Refining a minibinder against a DUF5672 protein

The target was a DUF5672 domain-containing protein from Bacteroidota, and the sequence used may represent a single domain of it. Its binding site consisted of a strand near the amino terminus, neighbouring strands, and loops rich in aromatic residues.

Target sequence: MFFIFGINRKPIGKESRKIYRNGSEVNAIITIYRTYFELFFIPLIPLGKKYSIFIPHSDEYFEQNYFSKMPEDLLEICRDVGRKY

Starting minibinder, 92 residues: DALMILFKLVEEAKTEVSRNFGVEDQKPLGAMWKDKDGNTILSVIVMDKDNIVHMAVRATLDKDDNILSKTPSYGPGVKLDTPKEKIDFLQN

Predicted structure:
Amino acid sequence: MFFIFGINRKPIGKESRKIYRNGSEVNAIITIYRTYFELFFIPLIPLGKKYSIFIPHSDEYFEQNYFSKMPEDLLEICRDVGRKY
Amino acid sequence: DALMILFKLVEEAKTEVSRNFGVEDQKPLGAMWKDKDGNTILSVIVMDKDNIVHMAVRATLDKDDNILSKTPSYGPGVKLDTPKEKIDFLQN
Repeated sequence: MFFIFGINRKPIGKESRKIYRNGSEVNAIITIYRTYFELFFIPLIPLGKKYSIFIPHSDEYFEQNYFSKMPEDLLEICRDVGRKY
Repeated sequence: DALMILFKLVEEAKTEVSRNFGVEDQKPLGAMWKDKDGNTILSVIVMDKDNIVHMAVRATLDKDDNILSKTPSYGPGVKLDTPKEKIDFLQN
């Protein structure tokens, strides 16, 4: 039996923000994505907005996905930024 | 369970492509089938918006879902425009 699926991701926005991290203010680059699940090349389910955040100061990168969860404080910042998209 | 392992491989490959190649618009595919010996074959590609492959992963699982092999490859640069081309690449 052959099974094939996709989790497509399109960037829809990119924002720069100053955030507090470990007691200091640092720059963060937030990317907003629209994501889609497809099965056998048929788009079936929009999965909604997802985020990534990059913090150049400490070279930290977090993605919102099922297996690598973004820290909740950073996710709240991403959601606030993503509200207008 | 083989499907969970496949989803995990797909997500890991997506993250690697984001970090290593800066490709944000992604069209990853994960596929699974059985070989002649009853082993499970997992195959992953991550394409960009232009259907150019940036990363591939092939894994073989035994009947108990233990990983027998897992082989990533990077930057093949092949363009796969049709479902047939995508399936052929995934299975080779």

In the starting design, binder residues 26, 28, 30 and 32 paired backbone to backbone with the target's Arg9, Ile7, Phe5 and Phe3. The binder's first helix lay against target Phe5, Tyr61 and Phe67, and its second against Phe2 and Phe41. Every structure and binding effect described here is a computed estimate, presumably reasonable but never measured. Each round began from the current lead, the best design up to that point.

Round 1. The mutation M32E altered a binder strand residue whose backbone hydrogen-bonded to target Phe3. The modelled interaction was essentially unchanged, and the starting design remained the current lead. Glutamate made the same bond, which requires no particular side chain.

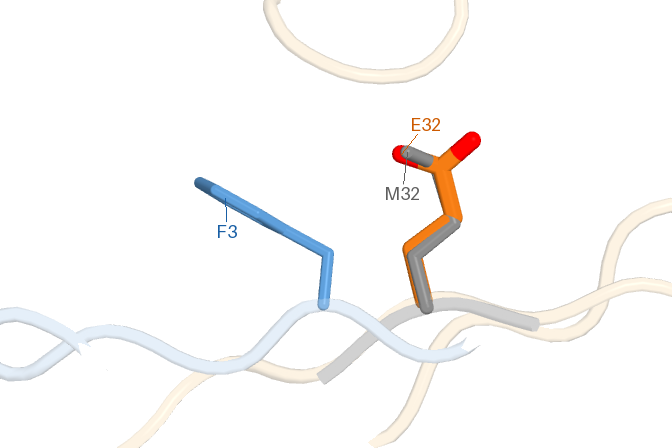
M32E is shown with target Phe3, with the old side chain in gray, the new one in orange and the target in blue. In every panel, a dashed line is a polar contact in that particular model; the text counts only contacts that most of the models share.

Round 2. In a binder loop, V23I enlarged a valine that only grazed target Arg9. Predicted binding held level, so valine stayed. Isoleucine was just as peripheral, and its extra carbon apparently found nothing useful to cover.

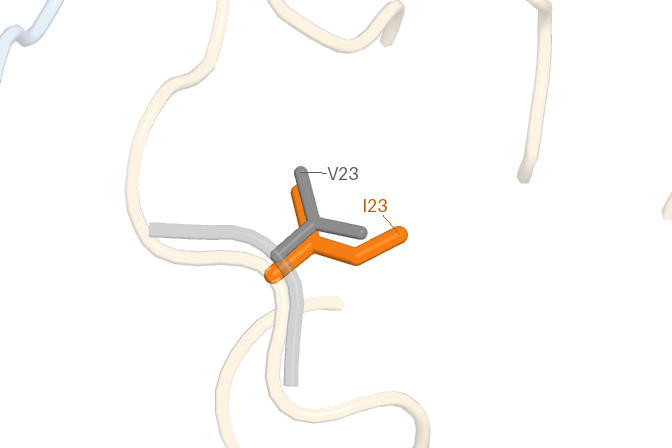
V23I is shown with no target residue near enough to be drawn.

Round 3. K8D replaced a first-helix lysine that rested against target Phe67. A large predicted loss followed, and the mutation was rejected. The variant could not be placed reliably on the target. Aspartate lacks the long hydrocarbon stem that lysine can lay against a ring, reverses the charge and favors helices less; any of these might have mattered.

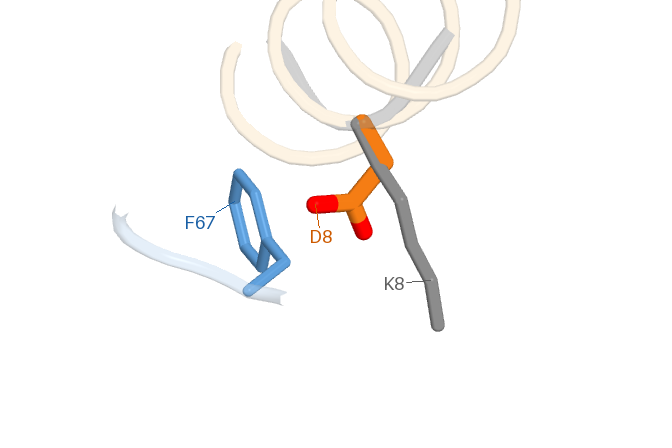
K8D is shown beside target Phe67, with the variant superimposed on the earlier pose.

Round 4. Binder Met4, one helical turn away, also touched target Phe67 and was mutated in M4L. This made no appreciable difference to the modelled interaction and was not retained. Leucine reached the same ring, suggesting that either hydrophobic side chain could serve.

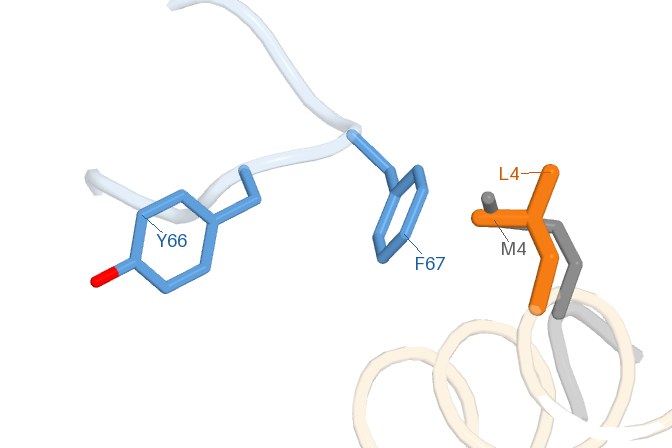
M4L is shown with target Tyr66 and Phe67.

Round 5. M32L returned to the binder strand position paired with target Phe3. The prediction was neutral, and methionine remained. Leucine preserved the backbone bond as glutamate had, which pointed to the main chain as the working part of this residue.

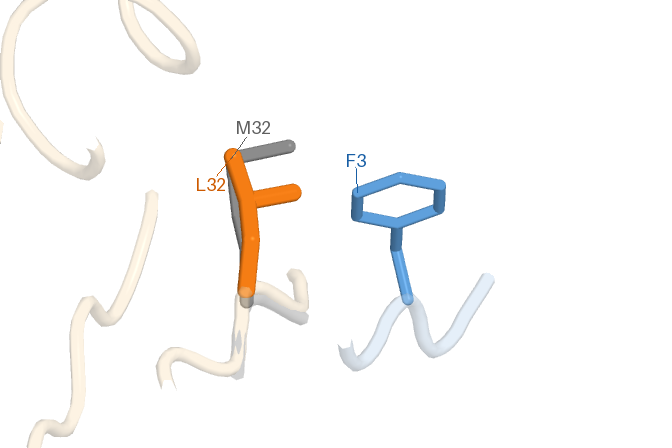
M32L is shown next to target Phe3.

Round 6. K14Q removed the charge from a first-helix residue that had only brushed target Ile7 and Glu63. The modelled interaction got stronger, and this variant became the current lead. Gln14 settled against target Arg9, while binder Glu11 gained contact with target Tyr66 and hydrogen bonds to the backbone of Tyr66 and Phe67. A neutral amide was probably easier than lysine to accommodate beside a positive arginine, allowing the helix to sit more snugly.

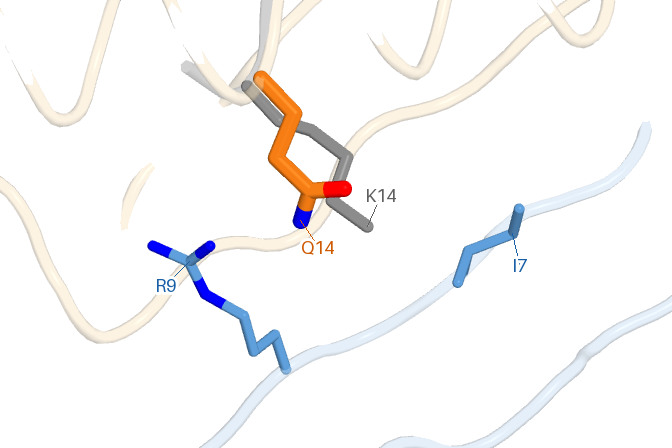
K14Q is shown with target Ile7 and Arg9.

Round 7. F7Q and E11K were made together in the first helix. Phe7 had touched target Phe5 and Phe67, and Glu11 had engaged the target loop from Asn65 to Phe67. The modelled interaction got weaker, and both were discarded. The binder shifted, and neither new residue held a stable contact. Its Met4 and Lys8 also left target Phe67, although new contacts formed in and beside its strand. Lost aromatic packing and lost hydrogen-bond acceptors were both plausible causes, but could not be separated.

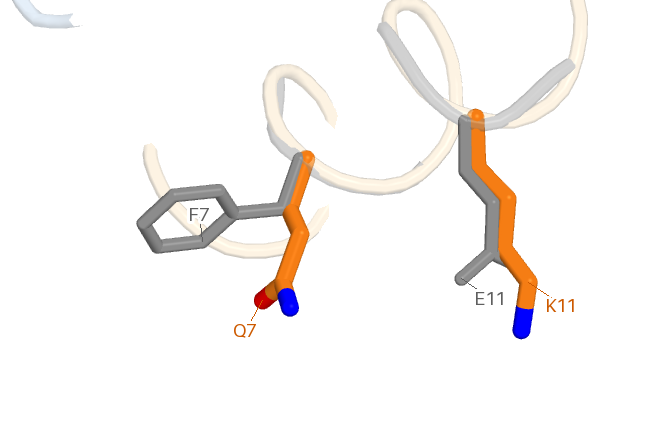
F7Q and E11K are shown with the old binder superimposed on the new pose and no target residue near enough to be drawn.

Round 8. S18E changed a helix serine that hydrogen-bonded to target Arg9 and Glu63 and touched Tyr61, while G30W changed a strand glycine paired with target Phe5. The pair produced a large predicted loss and was dropped. No dependable binding arrangement emerged. Glutamate may have been repelled by target Glu63, or tryptophan may have crowded the paired strands.

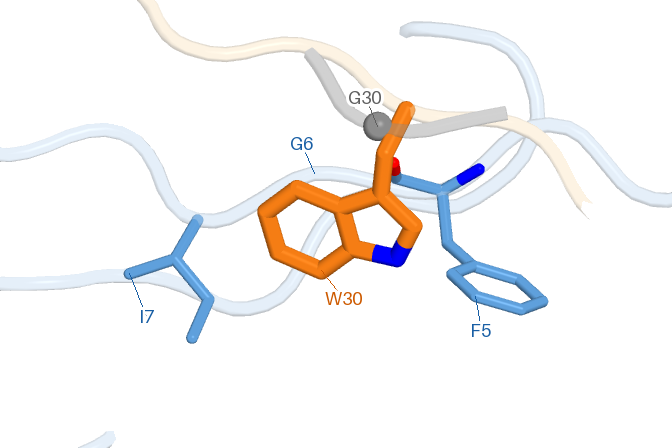
G30W is shown with target Phe5, Gly6 and Ile7.

Round 9. L3G removed a side chain at the start of the first helix that had leaned on target Phe3. Predicted binding scarcely moved, and leucine was kept. Glycine made no lasting contact, and binder Glu11 stopped packing against target Phe67. Binder Met4 and Phe7 reached target Tyr66, however, perhaps in compensation.

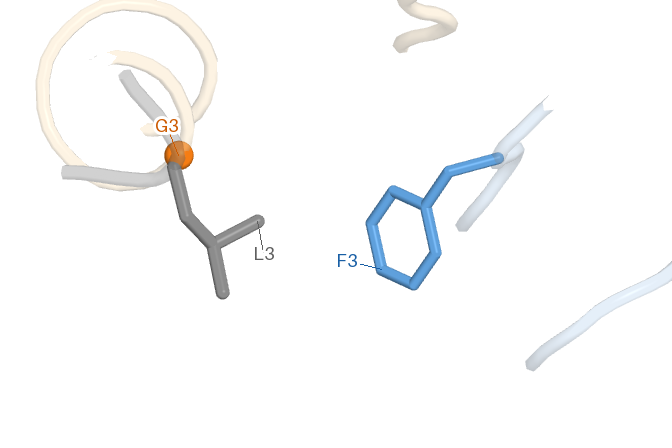
L3G is shown beside target Phe3.

Round 10. E24D shortened a loop residue that touched target Pro11, made a backbone hydrogen bond to Arg9 and formed a salt bridge with target Lys14. It came with P28G, at a strand proline that paired with and rested on target Ile7. The result was a predicted gain, and both entered the current lead. Asp24 kept the Pro11 contact and salt bridge but hydrogen-bonded to target Tyr33 in place of Arg9. Gly28 kept the backbone pairing, and binder Val10 and Gln14 made new contacts with target Ile7, although binder Ser18 lost its hold on Tyr61 and Glu63. Removing the proline ring may have let the helix approach, but neither mutation was tested alone.

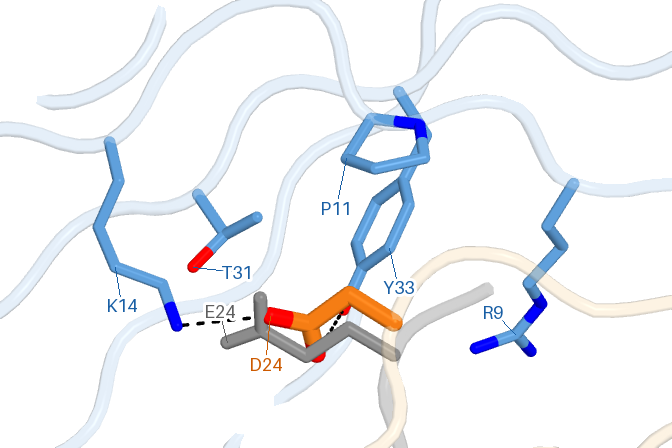
E24D is shown with target Arg9, Pro11, Lys14, Thr31 and Tyr33.

Round 11. R19K replaced a first-helix arginine that lay on target Tyr61 and held Asp59 by a salt bridge and a hydrogen bond. Alongside it, Q91L replaced a second-helix glutamine touching target Phe2. Neither gain nor loss was predicted, and the current lead stood. Lys19 kept only the Tyr61 contact, Leu91 still met Phe2, and binder Thr15 left Tyr61. The links to target Asp59 therefore seemed dispensable.

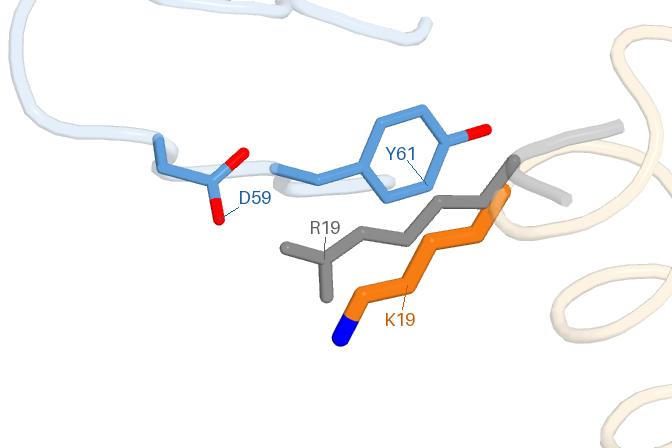
R19K is shown with target Asp59 and Tyr61.

Round 12. W33F reduced the size of a binder strand residue lying against target Phe2. The modelled interaction stayed much the same, and tryptophan remained. Phenylalanine maintained the contact, so a single ring appeared sufficient.

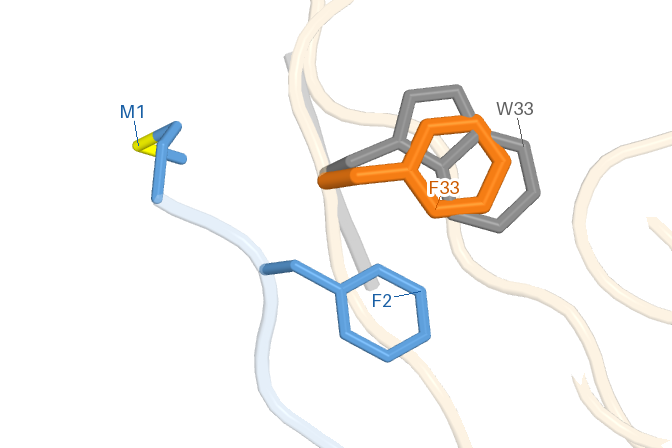
W33F is shown with target Met1 and Phe2.

Round 13. Q91L was now made alone, at the glutamine adjoining target Phe2. Predicted binding was again unaltered, and the mutation was set aside. Leucine touched the same ring, but greater hydrophobicity apparently offered little so near the binder's end.

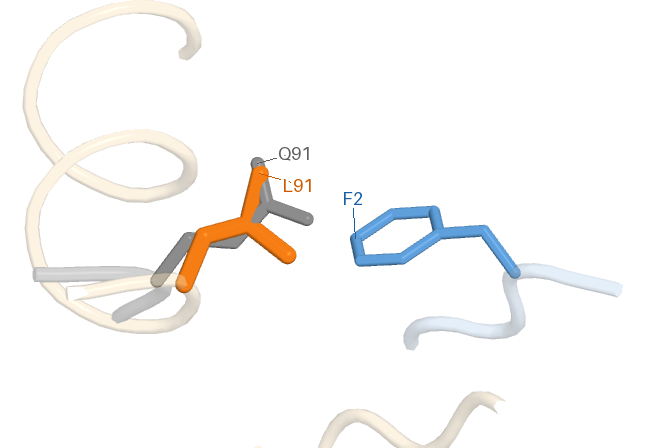
Q91L is shown beside target Phe2.

Round 14. E11Q neutralized the glutamate bonded to the backbone of target Tyr66 and Phe67, and P83N replaced a second-helix proline touching target Phe41. Together they left the modelled interaction about as strong as before and were not adopted. Gln11 retained the Tyr66 bond and touched target Ile7, Asn65 and Phe67, while Asn83 still met Phe41. Binder Val10 and Gln26 lost packing against target Ile7 and Arg9, respectively. Glutamine's side chain, unlike lysine's, can accept a hydrogen bond, which may explain why it was tolerated.

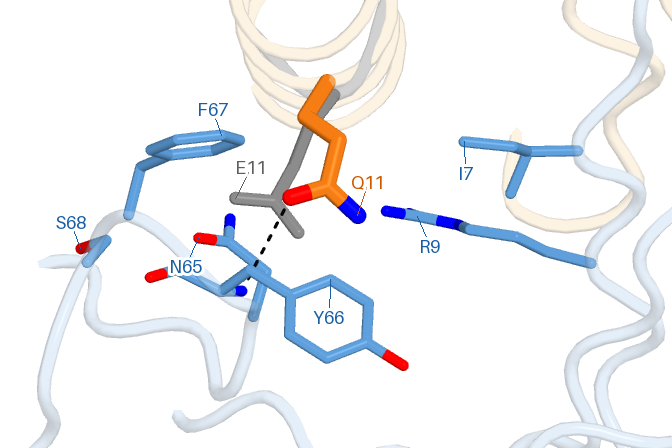
E11Q is shown with target Ile7, Arg9 and the loop from Asn65 to Ser68.

Round 15. G30W and A31F enlarged adjacent binder strand residues, the first paired with target Phe5 and the second touching Phe2 and Ile4. The modelled interaction got much weaker, and the variant was rejected. Trp30 kept its backbone bond and pressed against target Phe5, Gly6 and Phe37, while Phe31 added target Phe3. However, binder Leu3 lost Phe3, and Leu6 and Phe7 lost Phe5. The added bulk probably displaced the helix from these target rings. Trp30 had now featured in two large predicted losses, though never alone.

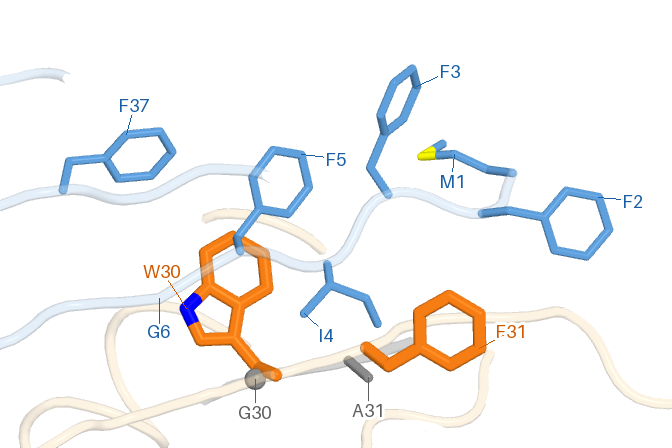
G30W and A31F are shown with target Met1 through Gly6 and Phe37.

Round 16. L6V shortened a first-helix side chain in contact with target Phe5. No real change in binding was predicted, and leucine stayed. Valine still reached the ring, which seemingly sufficed even though binder Glu11 and Gln14 lost packing against target Phe67 and Ile7, respectively.

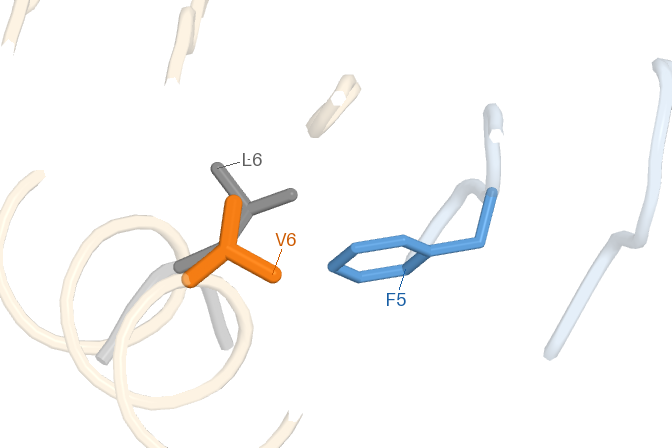
L6V is shown next to target Phe5.

Round 17. D24F replaced the loop aspartate that touched target Pro11 and made polar links to target Lys14 and Tyr33. The modelled interaction got stronger, giving a new current lead. Phe24 gave up both links and lay against target Pro11, Thr31 and Tyr61. Binder Thr15 exchanged its Tyr61 contact for a hydrogen bond to target Asn65. Covering this patch with a ring was probably worth more than polar bonds that had to compete with water.

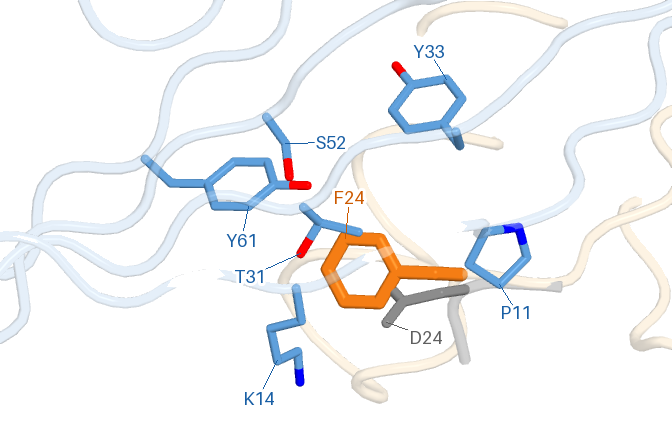
D24F is shown with target Pro11, Lys14, Thr31, Tyr33, Ser52 and Tyr61.

Round 18. M32V put a branched side chain at the binder strand position paired with target Phe3. Predicted binding remained comparable, and methionine was retained. Valine kept the backbone bond and added packing against Phe3, but as with glutamate and leucine, the side chain seemed to matter little.

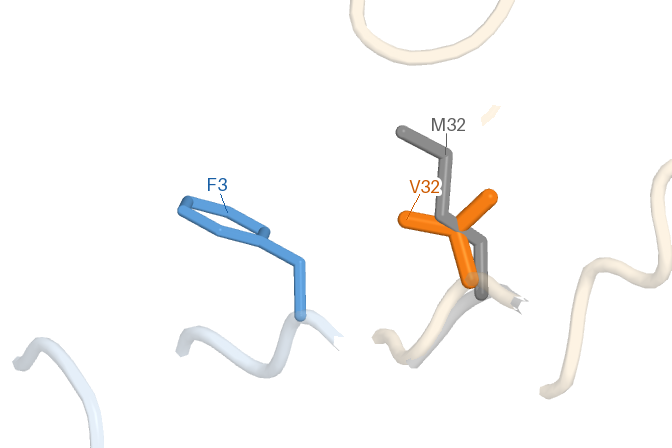
M32V is shown with target Phe3.

The best design overall came from round 17. It carried K14Q, P28G and E24F, the last reached by way of aspartate, and its modelled interaction was far stronger than that of the starting design.

Final sequence: DALMILFKLVEEAQTEVSRNFGVFDQKGLGAMWKDKDGNTILSVIVMDKDNIVHMAVRATLDKDDNILSKTPSYGPGVKLDTPKEKIDFLQN

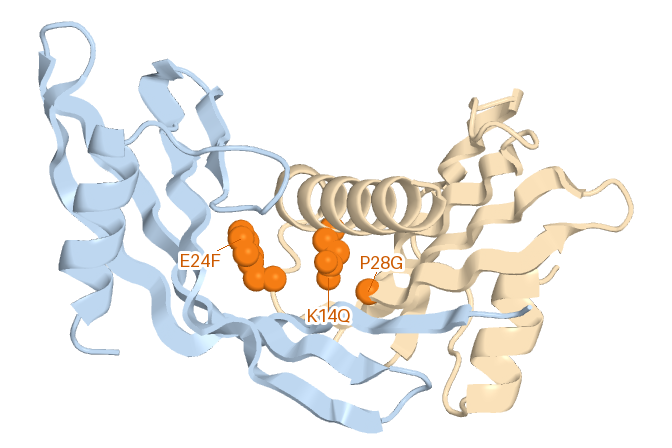
The final complex is shown with the target in pale blue, the binder in pale orange and side chains that differ from the start as orange spheres.

For this target, the predictions favored a binder strand paired with the target's Phe3 to Arg9 through positions 26, 28, 30 and 32, with a helix held close alongside. Glycine suited binder positions 28 and 30, although that evidence came from paired mutations. In the helix, the favored pattern had hydrophobic residues at 4, 6, 7 and 10 over target Phe5, Ile7 and Phe67, and a long side chain such as lysine at 8. It also had a hydrogen-bond acceptor at 11 facing the target loop's backbone, and neutral glutamine at 14 beside target Arg9. Loop position 24 did best with an aromatic ring against target Pro11, Thr31 and Tyr61. Binder positions 3, 19, 23, 32, 33, 83 and 91 tolerated the changes tried without predicted benefit. The predictions disfavored aspartate at 8, glutamine at 7 combined with lysine at 11, and tryptophan at 30 combined with either glutamate at 18 or phenylalanine at 31.